Scientist: Which surface of the target does this minibinder cover?

Colleague: The target is the phosphocarrier protein HPr from an unclassified Planctomycetota bacterium. The patch spans helices and neighbouring loops, mixing hydrophobic and charged side chains.

Scientist: Here is the target sequence: MEAKAVVQSAQGLHVRPARIVWENARRFDAEIRIRKGHRDFDVKSIFDIMELDAAKGTELTVRARGADAKKAVNVLVGLIGTDLDAVP

And the starting binder: QKISERALDRGLARLGLHKPFRKALRKARREAEERGSGKTMEEIVDIVVDIFRPRIIKVARERGLEELLRD

Predicted starting complex, target first:
């Protein structure tokens, strides 16, 4: 299961948005990866998510495999496509 | 003095500190793995965040960009 998302968080996927993505991802029974350019990141690794460091406007590919793959992709694409800096 | 995580993110981006921050995270992860520290990965991230918080405050003040520190 795979879908594209464009980062909408005003400061990019830095510390706070990265934690939000990681917290949501770890709940799914699926292997979840994000591709940025030629780099591939494990969304369930807080270090990989922090290293991703995608600026607003960056296109990412969310890919998942497993029992929750479709749900995981849909939720994470939604989070990446939300300005998480504007959410309480 | 403490700032919000939102202010920290603004500081990292606007003050050009995101690369040093990522480098510090990689170093902290390697050191924790080598030592078998018992800390969770989230705890290690929090430690590096706490190191960078005062650095962001200092650089923002030096450049007259204190508005970055406020929500």
């Amino acid at each position: 299961m795979e879908a594209k998302a464009v980062v909408q968080s005003a400061q990019g996927l830095h510390v706070r948005p990265a934690r939000i993505v990681w917290e949501n991802a770890r709940r799914f029974d699926a292997e979840i990866r994000i591709r940025k350019g030629h780099r591939d990141f494990d969304v369930k690794s807080i270090f990989d998510i922090m290293e991703l460091d995608a600026a607003k406007g960056t296109e990412l590919t969310v890919r998942a495999r497993g029992a929750d793959a479709k749900k995981a992709v849909n939720v994470l694409v939604g989070l990446i496509g939300t300005d998480l800096d504007a959410v309480p | 003095q403490k700032i919000s995580e939102r202010a920290l993110d603004r500081g990292l981006a606007r003050l050009g500190l995101h690369k040093p921050f990522r480098k510090a995270l990689r170093k902290a992860r390697r050191e924790a793995e080598e030592r078998g520290s018992g800390k969770t990965m989230e705890e290690i991230v929090d430690i590096v965040v706490d190191i960078f918080r005062p650095r962001i405050i200092k650089v923002a003040r030096e450049r007259g960009l204190e508005e970055l520190l406020r929500d």

Colleague: Every structure and shift in binding here comes from computation, not measurement. Each design is compared with the baseline, the best so far. Initially that is the starting binder, whose placement on HPr is uncertain.

Scientist: Could R10P+A13L, in the binder's first helix, cost it some grip?

Colleague: Yes, the predicted grip loosens. Neither version docks reliably, so contacts offer no explanation. Proline can disrupt a helix, but its effect is inseparable from the leucine's.

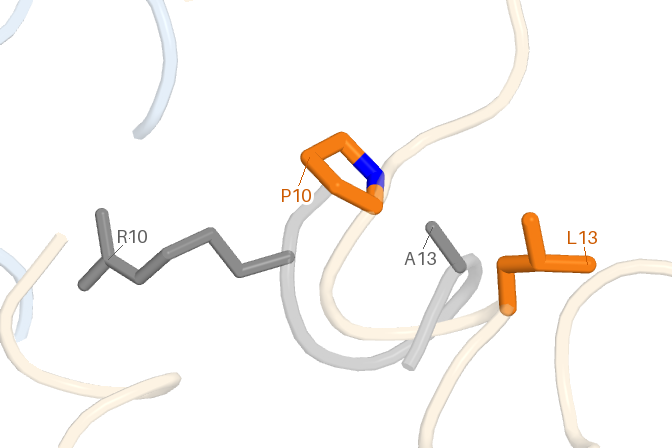
R10P+A13L, with old side chains gray and new ones orange; target residues, blue in these close-ups, are too distant to appear. Dashes in these pictures mark polar contacts in a single prediction; the text counts only contacts that most of the models share.

Scientist: Characterise the effect of D9E+R10H, in the same helix.

Colleague: Unfavourable: predicted binding suffers. One swap lengthens an acid and the other gives up a dependable positive charge, but the placement stays too uncertain to interpret.

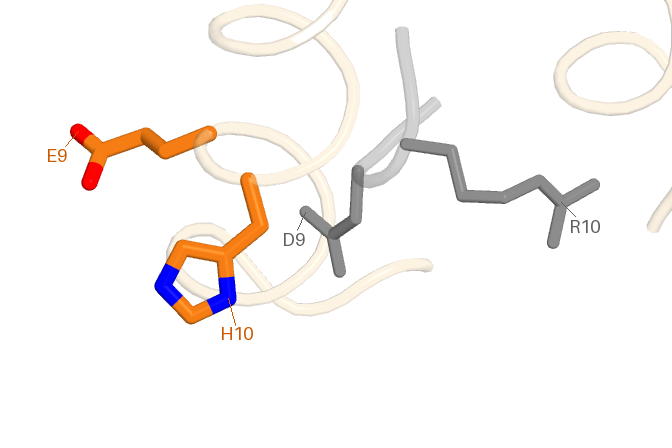
D9E+R10H, with no target residue near enough to draw.

Scientist: Can I order R6K without worrying about losing binding?

Colleague: No, binding is predicted to drop. Lysine keeps this first-helix charge but offers fewer hydrogen-bond donors than arginine. Without a trustworthy pose, that explanation is a guess.

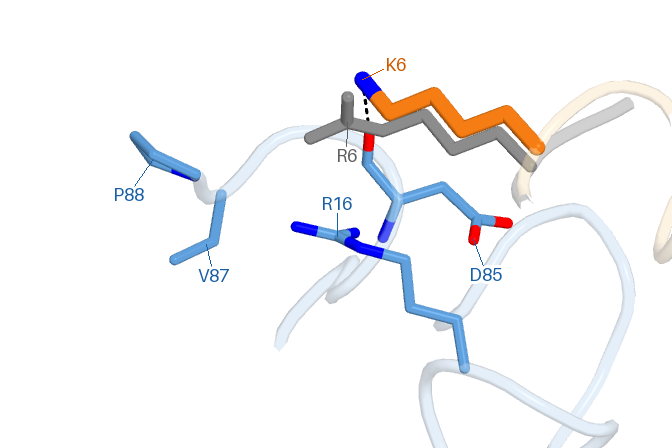
R6K with target R16, D85, V87 and P88.

Scientist: Could R6M+R29I+M41Y, one swap per helix, weaken the hold?

Colleague: Yes, the modelled hold weakens. Two arginines turn hydrophobic and a methionine becomes aromatic, yet docking remains unresolved, and no single swap can be blamed.

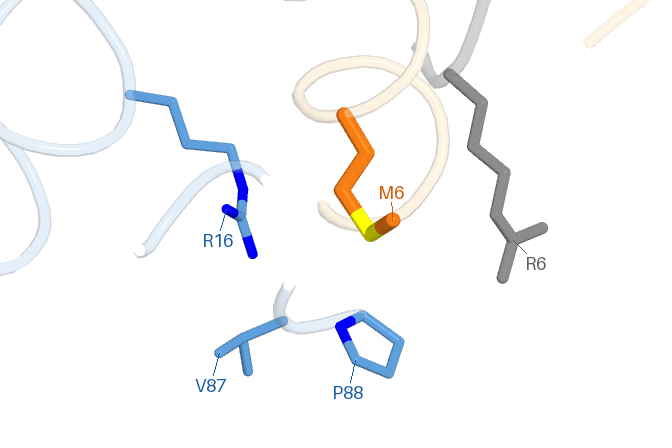
R6M with target R16, V87 and P88.

Scientist: What is the effect of V45D, in the third helix?

Colleague: Unfavourable: computed binding declines. A small hydrophobic side chain becomes an acid, which is costly to bury, though no reliable pose shows whether that happens here.

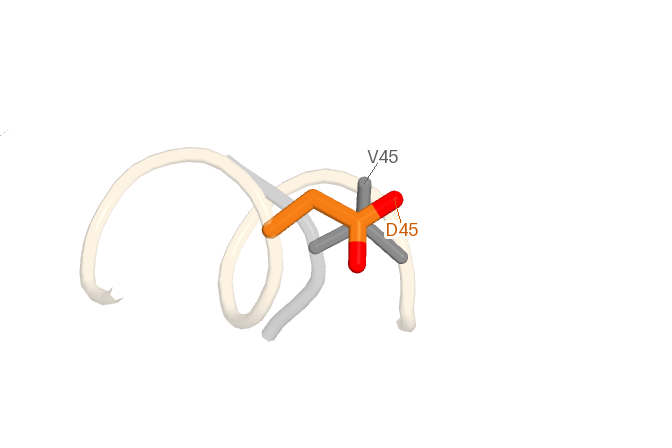
V45D, with no target residue close by.

Scientist: Can I safely order E5D+D9Y+E42D?

Colleague: No, expect weaker binding. Acids shorten in the first and third helices, and another becomes tyrosine. The binder still finds no definite position, leaving the cause open.

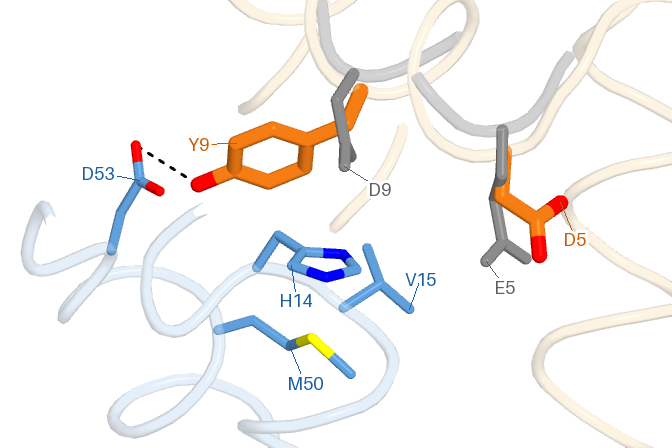
E5D and D9Y with target H14, V15, M50 and D53.

Scientist: Could E42D alone cost some grip?

Colleague: Yes, the predicted grip slips. The charge remains with less reach, but there are no dependable contacts to compare. The starting binder is still the baseline.

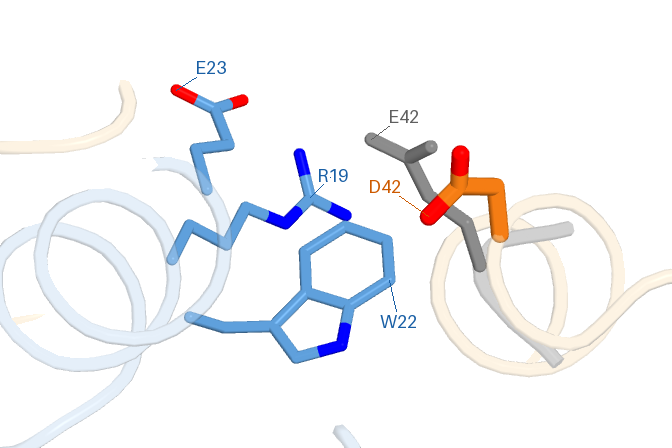
E42D with target R19, W22 and E23.

Scientist: Characterise E5D alone.

Colleague: Favourable: predicted binding improves, and this becomes the baseline. The binder now has a credible pose, with its D5 against target R16. The shorter acid may suit that positively charged neighbourhood. Evidently a combination can fare worse while containing a useful swap.

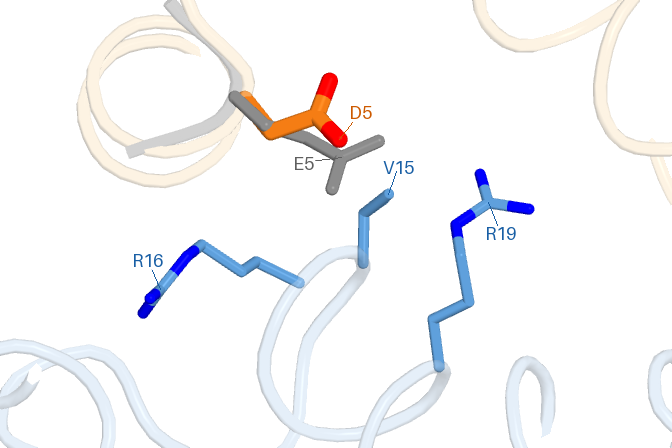
E5D with target V15, R16 and R19.

Scientist: Can I order M41Q, in the third helix, without risking binding?

Colleague: Yes, binding is predicted to improve, so it carries forward. Methionine lay against target F47. Glutamine keeps that contact, adds target I46, and hydrogen-bonds to the backbone of target K44 and I46. Its amide probably anchors the helix as methionine cannot. Binder D9 and H18 also reach target Q11 and H14 respectively, while binder V45 leaves F47.

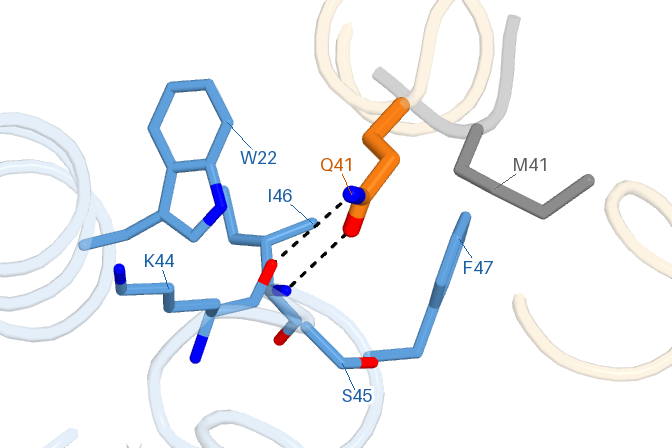
M41Q with target W22, K44, S45, I46 and F47.

Scientist: Could R29M, in the second helix, loosen the grip?

Colleague: Yes, it loosens in the prediction. Both side chains rest on target F47, and binder V49 even gains target V15, so the contacts don't explain it. Perhaps arginine's charge suits the aromatic ring or its wet surroundings.

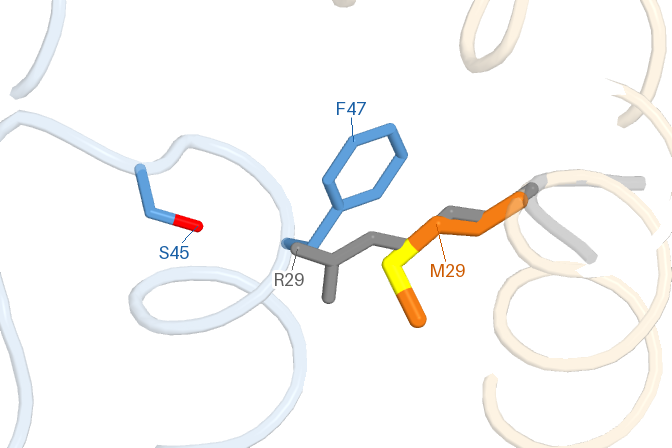
R29M with target S45 and F47.

Scientist: How would you characterise L8W+H18T+V49W, spread across all three helices?

Colleague: Unfavourable: modelled binding suffers. Binder W49 settles against target V15, which valine only grazed. But position 8 loses V15, and position 18 loses its hydrogen bond and packing with target H14. Binder D9 and L12 gain contacts, while D5 leaves target R16 and binder R6 loses backbone hydrogen bonds to target D85 and V87. The first helix seems to shift, though no swap is isolated.

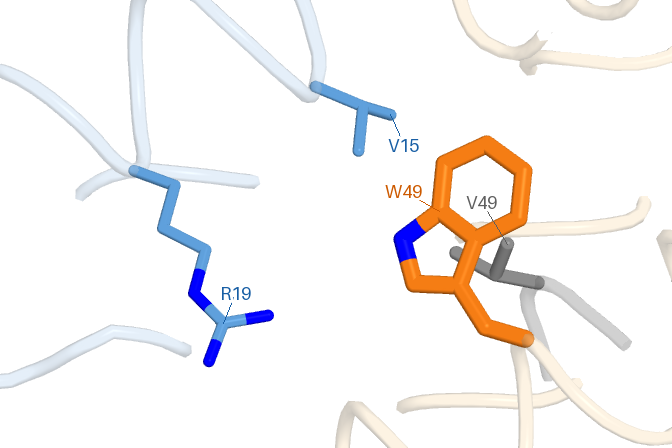
V49W with target V15 and R19.

Scientist: Can I order E42N without losing binding?

Colleague: Yes, predicted binding holds about steady, and the baseline stays. Like glutamate, asparagine lies against target W22. It adds hydrogen bonds to target R19 and E23, and binder V45 meets R19. Those extra contacts bring no clear gain, possibly because they merely replace bonds to water.

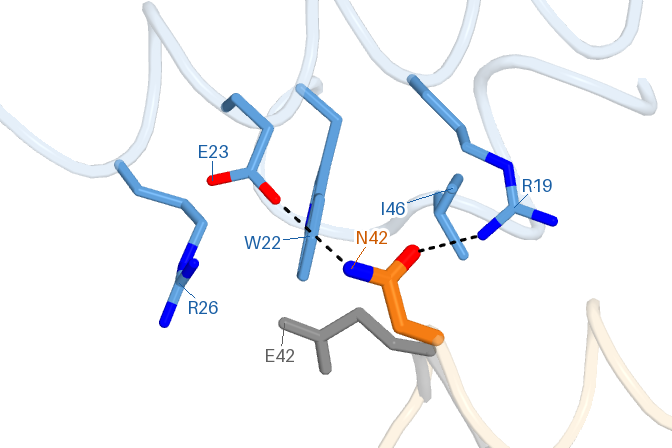
E42N with target R19, W22, E23, R26 and I46.

Scientist: Could H18F+E42S cost some grip?

Colleague: No, the predicted grip tightens, giving a new baseline. In the second helix, phenylalanine gives up histidine's hydrogen bond to target H14 but stays against it and reaches target M50. Serine keeps target W22 and hydrogen-bonds to target R19, which binder V45 also touches. Wider hydrophobic coverage may help, but the swaps share the credit.

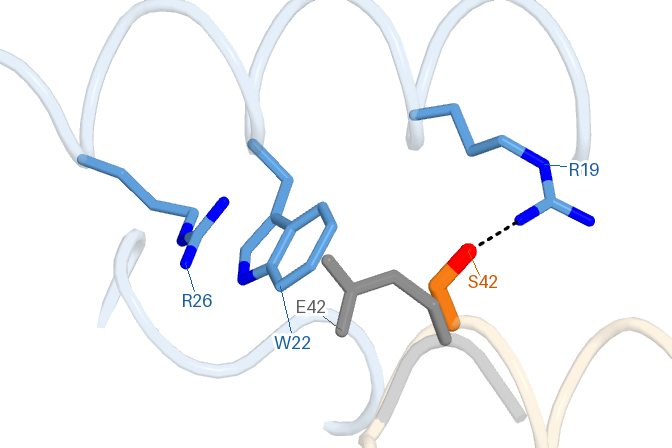
E42S with target R19, W22 and R26.

Scientist: Characterise K27R+S42N+V48A, in the second and third helices.

Colleague: Favourable: computed binding improves, and all three enter the baseline. Binder positions 27 and 48 make no lasting contact with HPr before or after. Asparagine keeps serine's partners, adding hydrogen bonds to target E23 and, through its own backbone, to target R19. Binder D5 gains target V15 and a salt bridge with R19, and binder F21 meets target M50, although binder R10 leaves target Q11. Asparagine alone was neutral earlier, so the gain may depend on its companions or on F18.

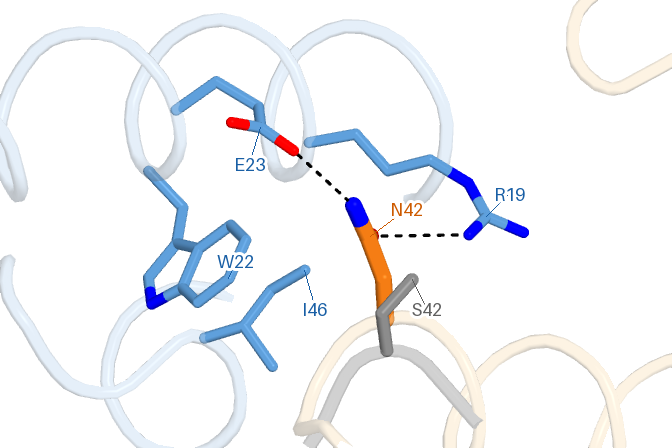
S42N with target R19, W22, E23 and I46.

Scientist: Can I order L8A, in the first helix, without worry?

Colleague: No, binding is expected to fall. Leucine covered target V15, and alanine falls short. Binder D5 loses target V15, R16 and its salt bridge with R19, despite new contacts for binder D9 and A13. Leucine probably seats this helix; the much larger tryptophan also lost V15.

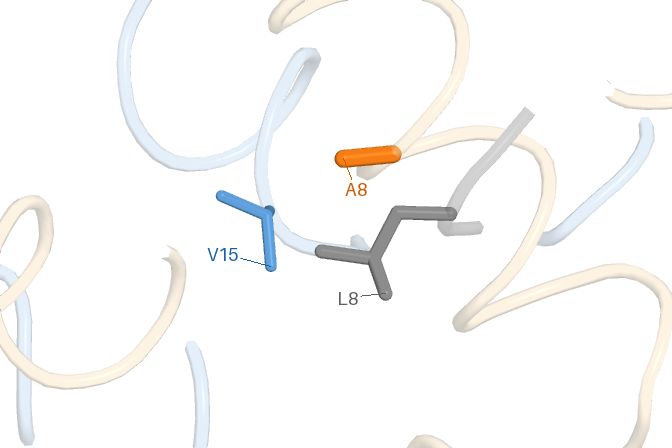
L8A with target V15.

Scientist: Could L17M, in the second helix, weaken the grip?

Colleague: No, the modelled grip stays about as before, and the baseline keeps leucine. Neither side chain consistently touches HPr, which may be why this hydrophobic exchange matters little.

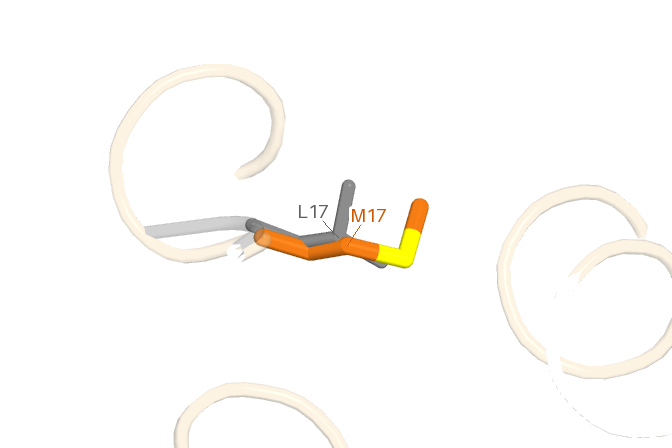
L17M, with no target residue in range.

Scientist: Characterise D46F, in the third helix.

Colleague: Strongly unfavourable: predicted binding drops sharply. Aspartate formed a salt bridge with target R19, whereas phenylalanine only leans on it. Binder D5 also loses target V15, binder F21 loses target M50, and binder Q41 loses a hydrogen bond to target W22. Removing that charge pair seems to unsettle all three helices.

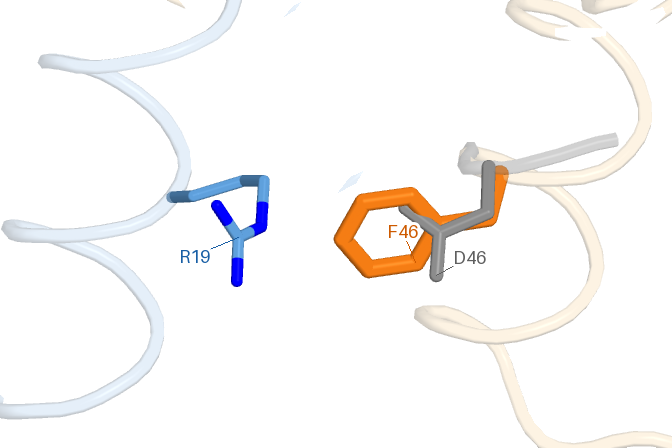
D46F with target R19.

Scientist: Which design is best overall?

Colleague: The one carrying E5D+H18F+K27R+M41Q+E42N+V48A. It is predicted to bind far better than the start, with a confidently modelled interface.

Its sequence is: QKISDRALDRGLARLGLFKPFRKALRRARREAEERGSGKTQNEIVDIAVDIFRPRIIKVARERGLEELLRD

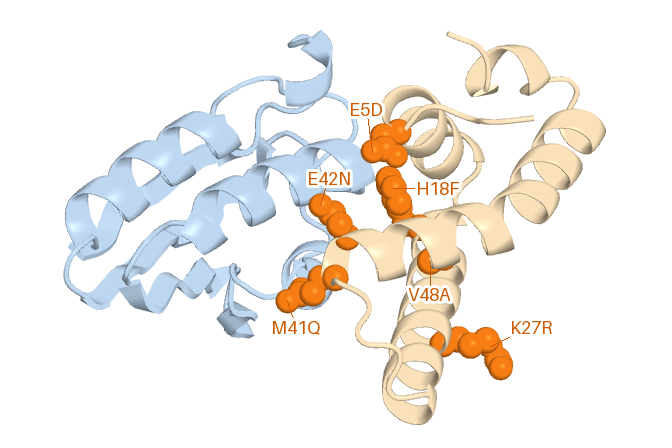
The final complex, with the target pale blue, the binder pale orange and side chains changed from the start as orange spheres.

Scientist: So what does this target want from a binder?

Colleague: The predictions favour acids at binder positions 5 and 46, both pairing with target R19, and specifically the shorter aspartate at 5. They favour hydrophobic cover: binder L8 and F21 on target V15, binder F18 on target H14, and binder L25, I44 and V45 around target I46 and F47. Arginine beats methionine at binder position 29, beside F47.

Polar anchors complete the modelled interface. Binder Q41 bonds to the backbone of target K44 and I46, while binder N42 bridges target R19 and E23, though its separate benefit is unproven. Binder R6 and D9 also bond to target backbone, and binder R22 and R26 pair with target D53 and E51 respectively.

The predictions argue against shrinking binder L8, trimming R6 to lysine or making V45 acidic, although those last two comparisons lack reliable poses. Above all, they warn against trading the acid at binder position 46 for an aromatic ring.